# Nanobody binding to a Herpetosiphon DUF427 protein

The surface of interest on the target, a DUF427 domain-containing protein from Herpetosiphon, comprised a short helix, the loop after it and several neighboring strands. All structures and binding effects here, however plausible, were computed rather than measured.

Target sequence: MLREISIKAKHDNATLAKGIETQSVFRLEGNWYFDQAAVDMHNLRVTERTYVCPHKGTCFWIDLVTDAGVVADVGWVYTIVKPNYEHIKDKIAFYGGNRHATAEA

Starting nanobody (VHH): QVQLVESGGGLVQAGGSLRLSCAASGIDIRSFLMAWYRQDPGKQRALVARINGLGLIYYDDSVKGRFTISRDNAKNTVHLQMNSLKPEDTAVYYCNAERSIDGLDYWGQGTQVTVSS

Predicted complex (target, then binder):
Amino acid sequence: MLREISIKAKHDNATLAKGIETQSVFRLEGNWYFDQAAVDMHNLRVTERTYVCPHKGTCFWIDLVTDAGVVADVGWVYTIVKPNYEHIKDKIAFYGGNRHATAEA
Amino acid sequence: QVQLVESGGGLVQAGGSLRLSCAASGIDIRSFLMAWYRQDPGKQRALVARINGLGLIYYDDSVKGRFTISRDNAKNTVHLQMNSLKPEDTAVYYCNAERSIDGLDYWGQGTQVTVSS
């Protein structure tokens, strides 16, 4: 049976992303990488802040806009990837599990 | 009800330009993956350009450097600026809004682009 993965914003329980594992979302290093169509980007903002991973490439952090303010670094997107990581390029990633601003459901 | 209304198509000489517009109603384009597709007679629709709610853009190789997709969130509208047009660009162009999170897939009725040599 294929597993459905959802990422919820904790402040209002809104679904930020939802996909079927192996179809529109996959797990890498404990975190979830979604096809763009599987993400509701209405309240998401890509930032100019980056992280350079020595193995995967360079990603930009994604913030969540709420009525109470901006929550930083709730997700990320790799726009520059190293060899063997082409499959993560331009996917929208969120932390696995229960985090301060998001929860896997 | 959701509507996607394309405009800006027409007849243009090779080397010319057109600007296609897709005005959306009933959805917020920031929540959707927005795209332009083309359809040649007897063929399936083919992706031309795509822009998501974060502003990440994809172009088919045949249009890179000539076409520019953009969005105007205030007007809930997506554009395709088509420069250096070739007769091969002749097709019906469709606006598409996809959000697989809800199984949503909306299409406009299409606008004809004809490029004469």

Numbering ran sequentially along each chain, not by an antibody scheme. Each step mutated the reference, meaning the best nanobody up to that point.

## The nanobody's CDR loops

The starting design could not be placed reliably on the target, so its contacts were unknown. Step 1 made R99→Y and I101→M in CDR3; relative to the reference, predicted binding deteriorated. No dependable pose emerged to explain why.

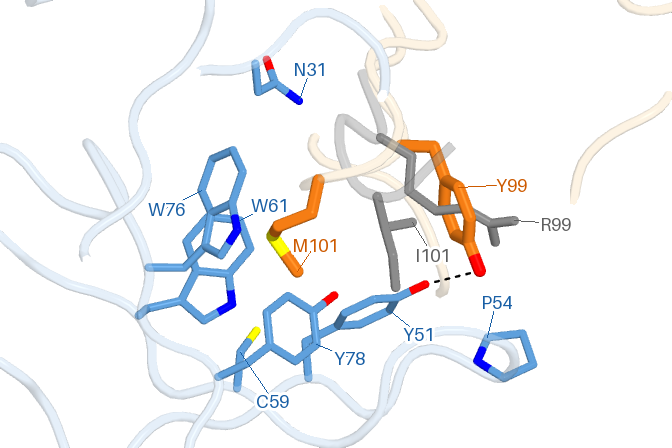
R99→Y and I101→M (old side chains gray, new orange) near target Y51, W61 and W76 (blue), with the old binder laid onto the new pose. Throughout, dashed lines are the polar contacts of just the one model drawn; the discussion ignores those that don't recur across predictions.

When step 2 introduced R30→H in CDR1 and N52→Y in CDR2, the modelled complex was weaker. Where the new rings sat was uncertain.

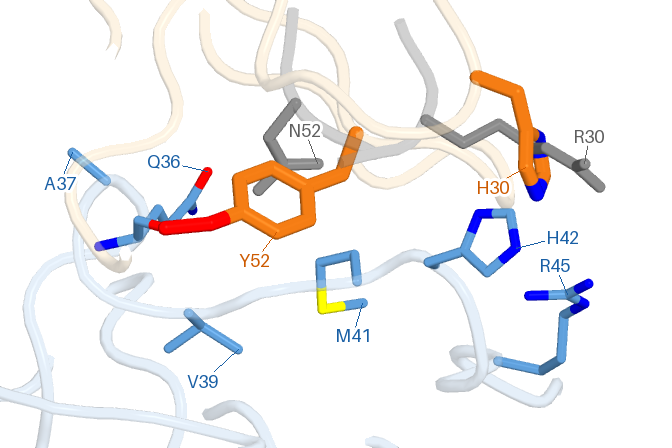
R30→H and N52→Y with target Q36, M41 and H42.

Step 3 paired N52→Y with E98→Q, removing a negative charge from CDR3. The mutant looked like a setback in the prediction, and its placement stayed unresolved.

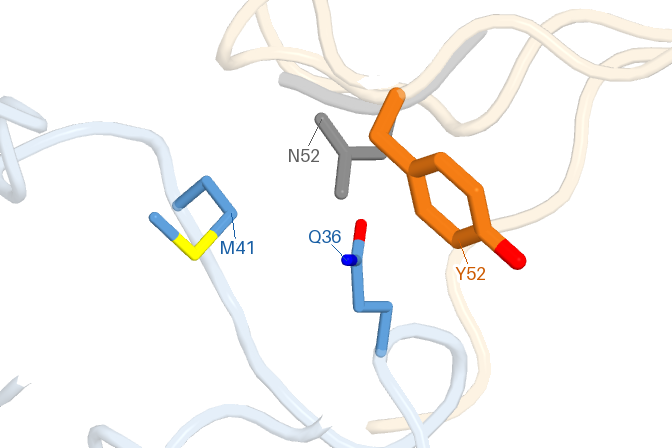
N52→Y with target Q36 and M41.

The S100→G variant of step 4 was expected to bind less avidly than the reference. Glycine may have loosened CDR3, though there was no reliable pose to support that.

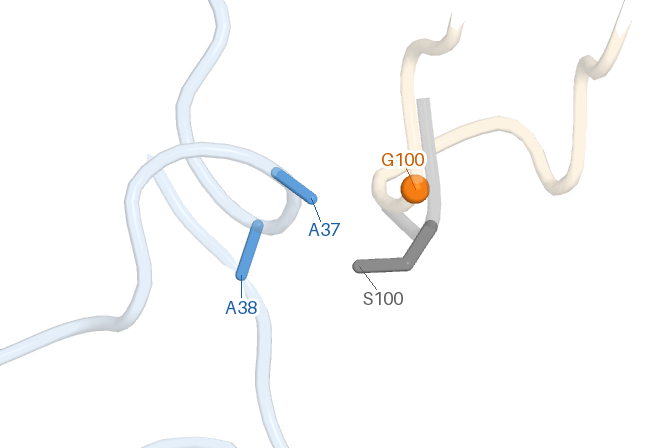
S100→G with target A37 and A38.

Step 5 combined N52→T with D105→N in CDR3; predicted binding declined, again without a settled interface.

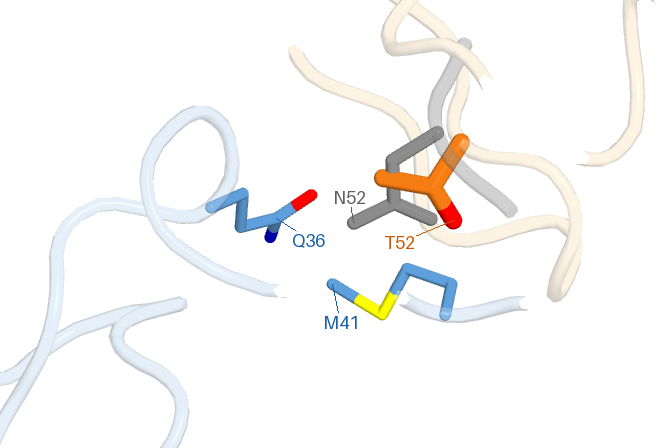
N52→T with target Q36 and M41.

With G53→P in CDR2 at step 6, the computed complex was weaker. Proline may have restricted the loop unfavorably, but the pose remained unclear.

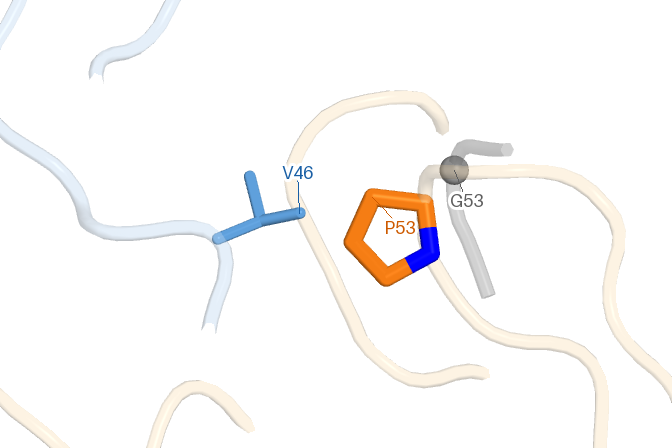
G53→P near target V46, with the old binder laid onto the new pose.

Step 7 put an acid and an aromatic ring into CDR2 through N52→D and G53→Y. This mutant also looked worse in the model, with no trustworthy contacts to interpret.

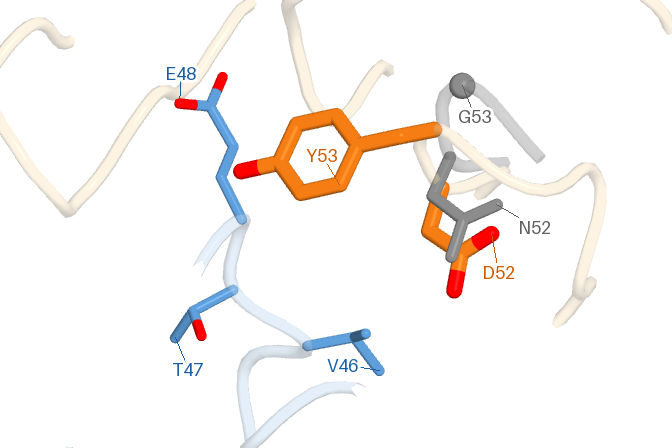
N52→D and G53→Y near target V46, T47 and E48, with the old binder laid onto the new pose.

Step 8, still from the starting design, made G55→N in CDR2 and L104→A in CDR3. The variant was predicted to bind far more avidly and became the reference. It had a well-defined pose, yet neither new residue touched the target consistently. An effect on loop shape was possible, and neither mutation could be credited alone.

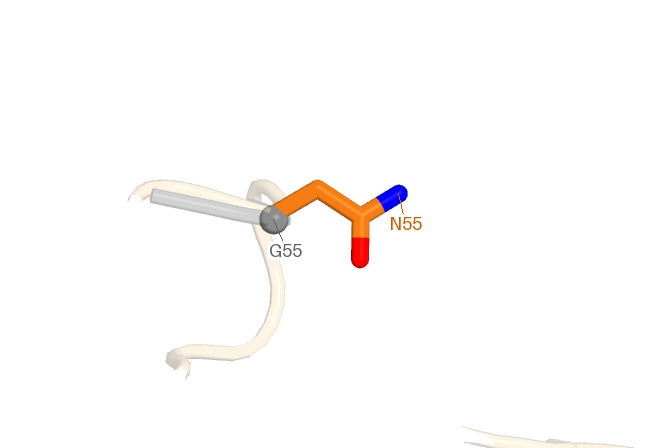
G55→N, with no target residue close enough to draw.

## The target's Q36–H42 stretch

Step 9 made N52→H and D105→N. Binder N52 had hydrogen-bonded to target Q36 and rested against M41, while D105 had no stable contact. Predicted binding improved, and both mutations were kept. H52 hydrogen-bonded to the backbone of target Q36 and V39 and packed against Q36 and M41, plausibly because imidazole combines polar nitrogens with a flat face. Binder R30 replaced S31 in bonding to target H42, and binder L54 left target M41 and L44.

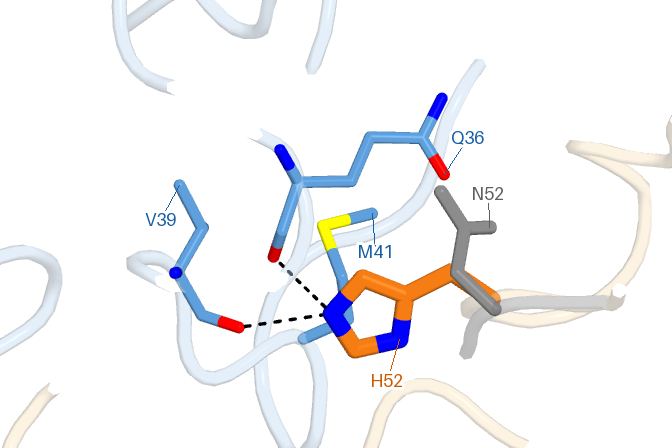
N52→H with target Q36, V39 and M41.

Step 10 introduced D28→S in CDR1 and G53→R, where the old residues had grazed target H42 and M41, respectively. The modelled complex was much weaker and lost its defined pose. Proline, tyrosine and now arginine at position 53 had all appeared in poorer designs, suggesting that the loop favored glycine.

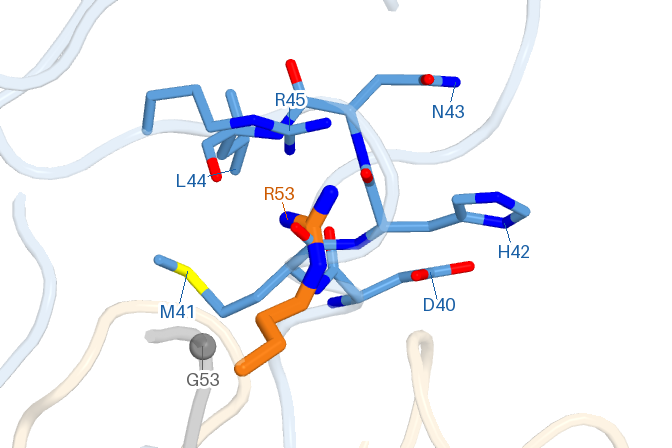
G53→R near target M41, H42 and R45, with the variant laid onto the earlier pose.

In step 11, H52→T removed the ring that contacted target Q36, V39 and M41. The mutant looked like a large loss in the prediction and could not be placed reliably. Threonine was probably too short to supply both the backbone bonds and the packing.

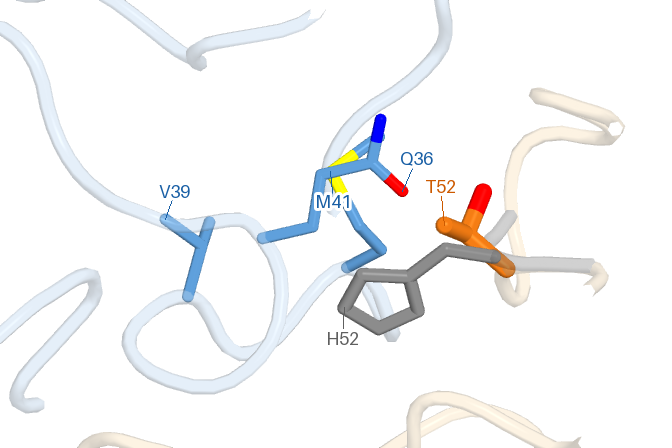
H52→T near target Q36, V39 and M41, with the variant laid onto the earlier pose.

Step 12 reverted the same histidine, H52→N, alongside I101→L; I101 had nestled against target K18, A38, V39 and D40. The variant was expected to bind much less avidly. N52 bonded to Q36 and touched M41 but lacked histidine's backbone bonds, while L101 lay against target T15, A17 and A38. Binder L54 regained its packing, but R30 lost its bonds to target H42 and neared the like-charged target R45. The lost hydrogen bonds probably contributed, though either mutation could have been responsible.

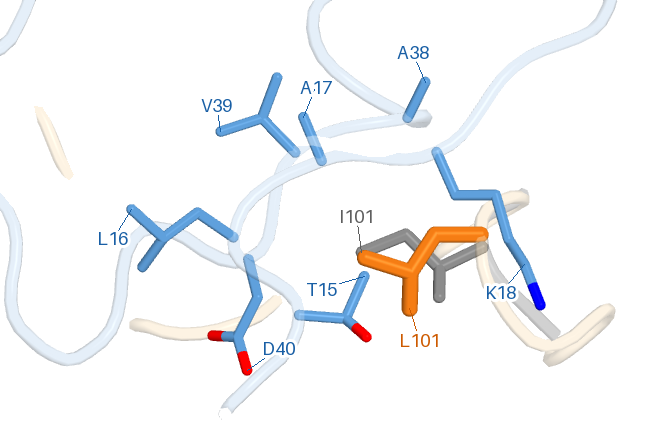
I101→L with target T15, A17, K18 and A38.

## The target's helix and neighboring strands

Step 13 made N55→L and R99→Y. Binder N55 had brushed target V46, and R99 had brushed A37 and D40. Predicted binding deteriorated sharply. L55 made no lasting contact, and Y99 only grazed D40. The cost may have been indirect: binder E98 left target A37, and binder R30 again lost its bonds to H42 and approached R45, although S31 bonded to H42 instead.

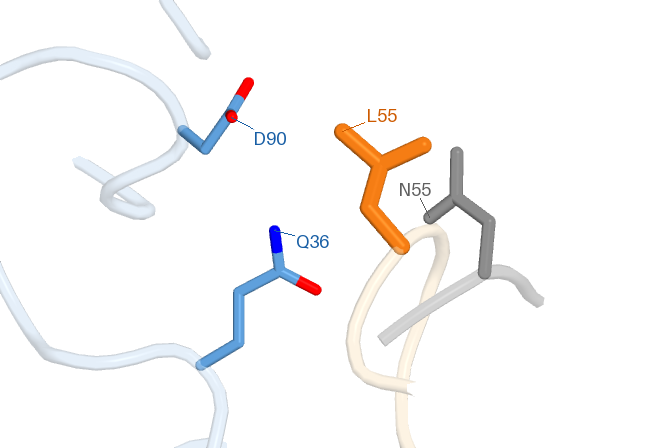
N55→L near target Q36 and D90, with the old binder laid onto the new pose.

Step 14 introduced D28→T and E98→G, replacing residues that had skimmed target H42 and packed against A37, respectively. The computed complex was far weaker, with no dependable pose. Glycine left no side chain to cover A37, a possible cause that could not be separated from D28→T.

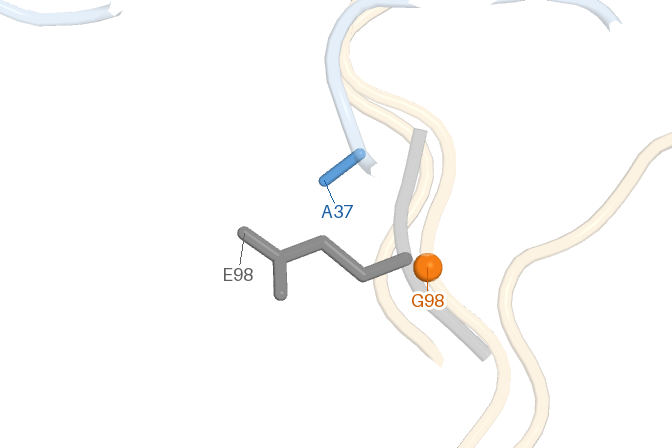
E98→G with target A37.

Step 15 combined L33→I in CDR1 with N55→G. Binder L33 had leaned on target Q36 and A37, and N55 had lightly touched V46. The mutant looked much worse in the model, and its placement became uncertain. Branching nearer the backbone at position 33, or a more flexible CDR2, might have accounted for this.

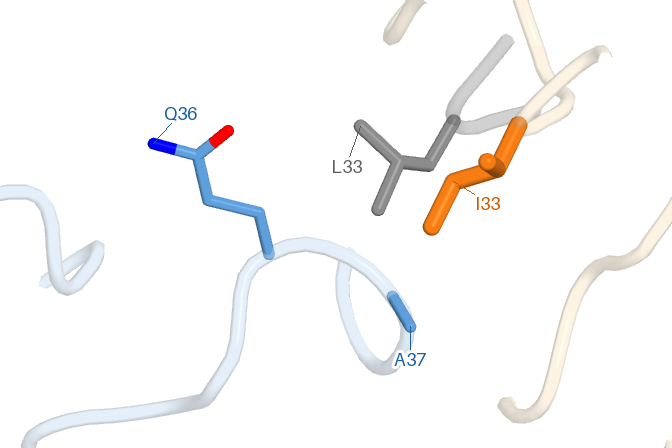
L33→I with target Q36 and A37.

Step 16 made only E98→L, at the residue lying against target A37. The variant was predicted to bind more avidly and became the reference. L98 kept the same partner. Leucine probably suited alanine's methyl group better, covering it without the cost of partly burying a charge.

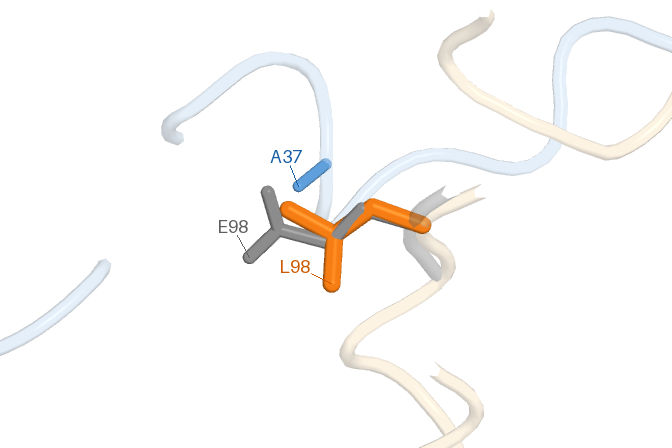
E98→L with target A37.

Step 17 made R30→Y and, in CDR2, L56→I. Binder R30 had hydrogen-bonded to and packed against target H42, while L56 had sat against Q36, V46, V77 and I92. Predicted binding fell steeply. Y30 touched target H42 and R45 without hydrogen bonds, and I56 no longer reached V77. These losses apparently outweighed new hydrogen bonds from binder D28 to target H42 and from the I101 backbone to target K18, along with L33 packing against Q36.

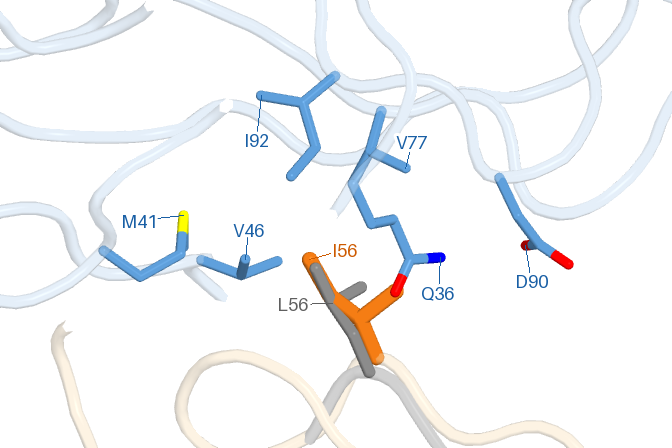
L56→I with target Q36, V46, V77 and I92.

## The whole interface

The best design was that of step 16, predicted to bind far better than the start. It carried N52→H, G55→N, E98→L, L104→A and D105→N.

Final sequence: QVQLVESGGGLVQAGGSLRLSCAASGIDIRSFLMAWYRQDPGKQRALVARIHGLNLIYYDDSVKGRFTISRDNAKNTVHLQMNSLKPEDTAVYYCNALRSIDGANYWGQGTQVTVSS

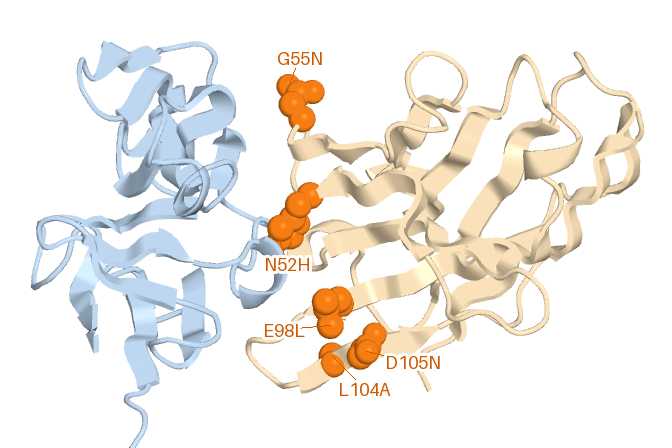
The final complex, with the target pale blue, the binder pale orange and side chains differing from the start as orange spheres.

The predictions favored hydrogen bonds to the target's exposed backbone, surrounded by nonpolar packing. Histidine at binder position 52 bonded to target Q36 and V39, a small serine at 100 to A37 and A38, and arginine at 30 to H42, while S31 added a bond to D40. Aliphatic side chains supplied much of the packing: binder L33 and L98 against target A37, L56 against Q36, V46, V77 and I92, and I101 against K18 and A38–D40.

The predictions also favored keeping binder G53 and the N55 and A104 pair, despite their scant contact. Single mutations argued against threonine at 52, glycine at 100 and glutamate at 98. Replacing D28 or R30, or interchanging leucine and isoleucine at 33, 56 or 101, also looked best avoided, although those changes were only tried alongside others.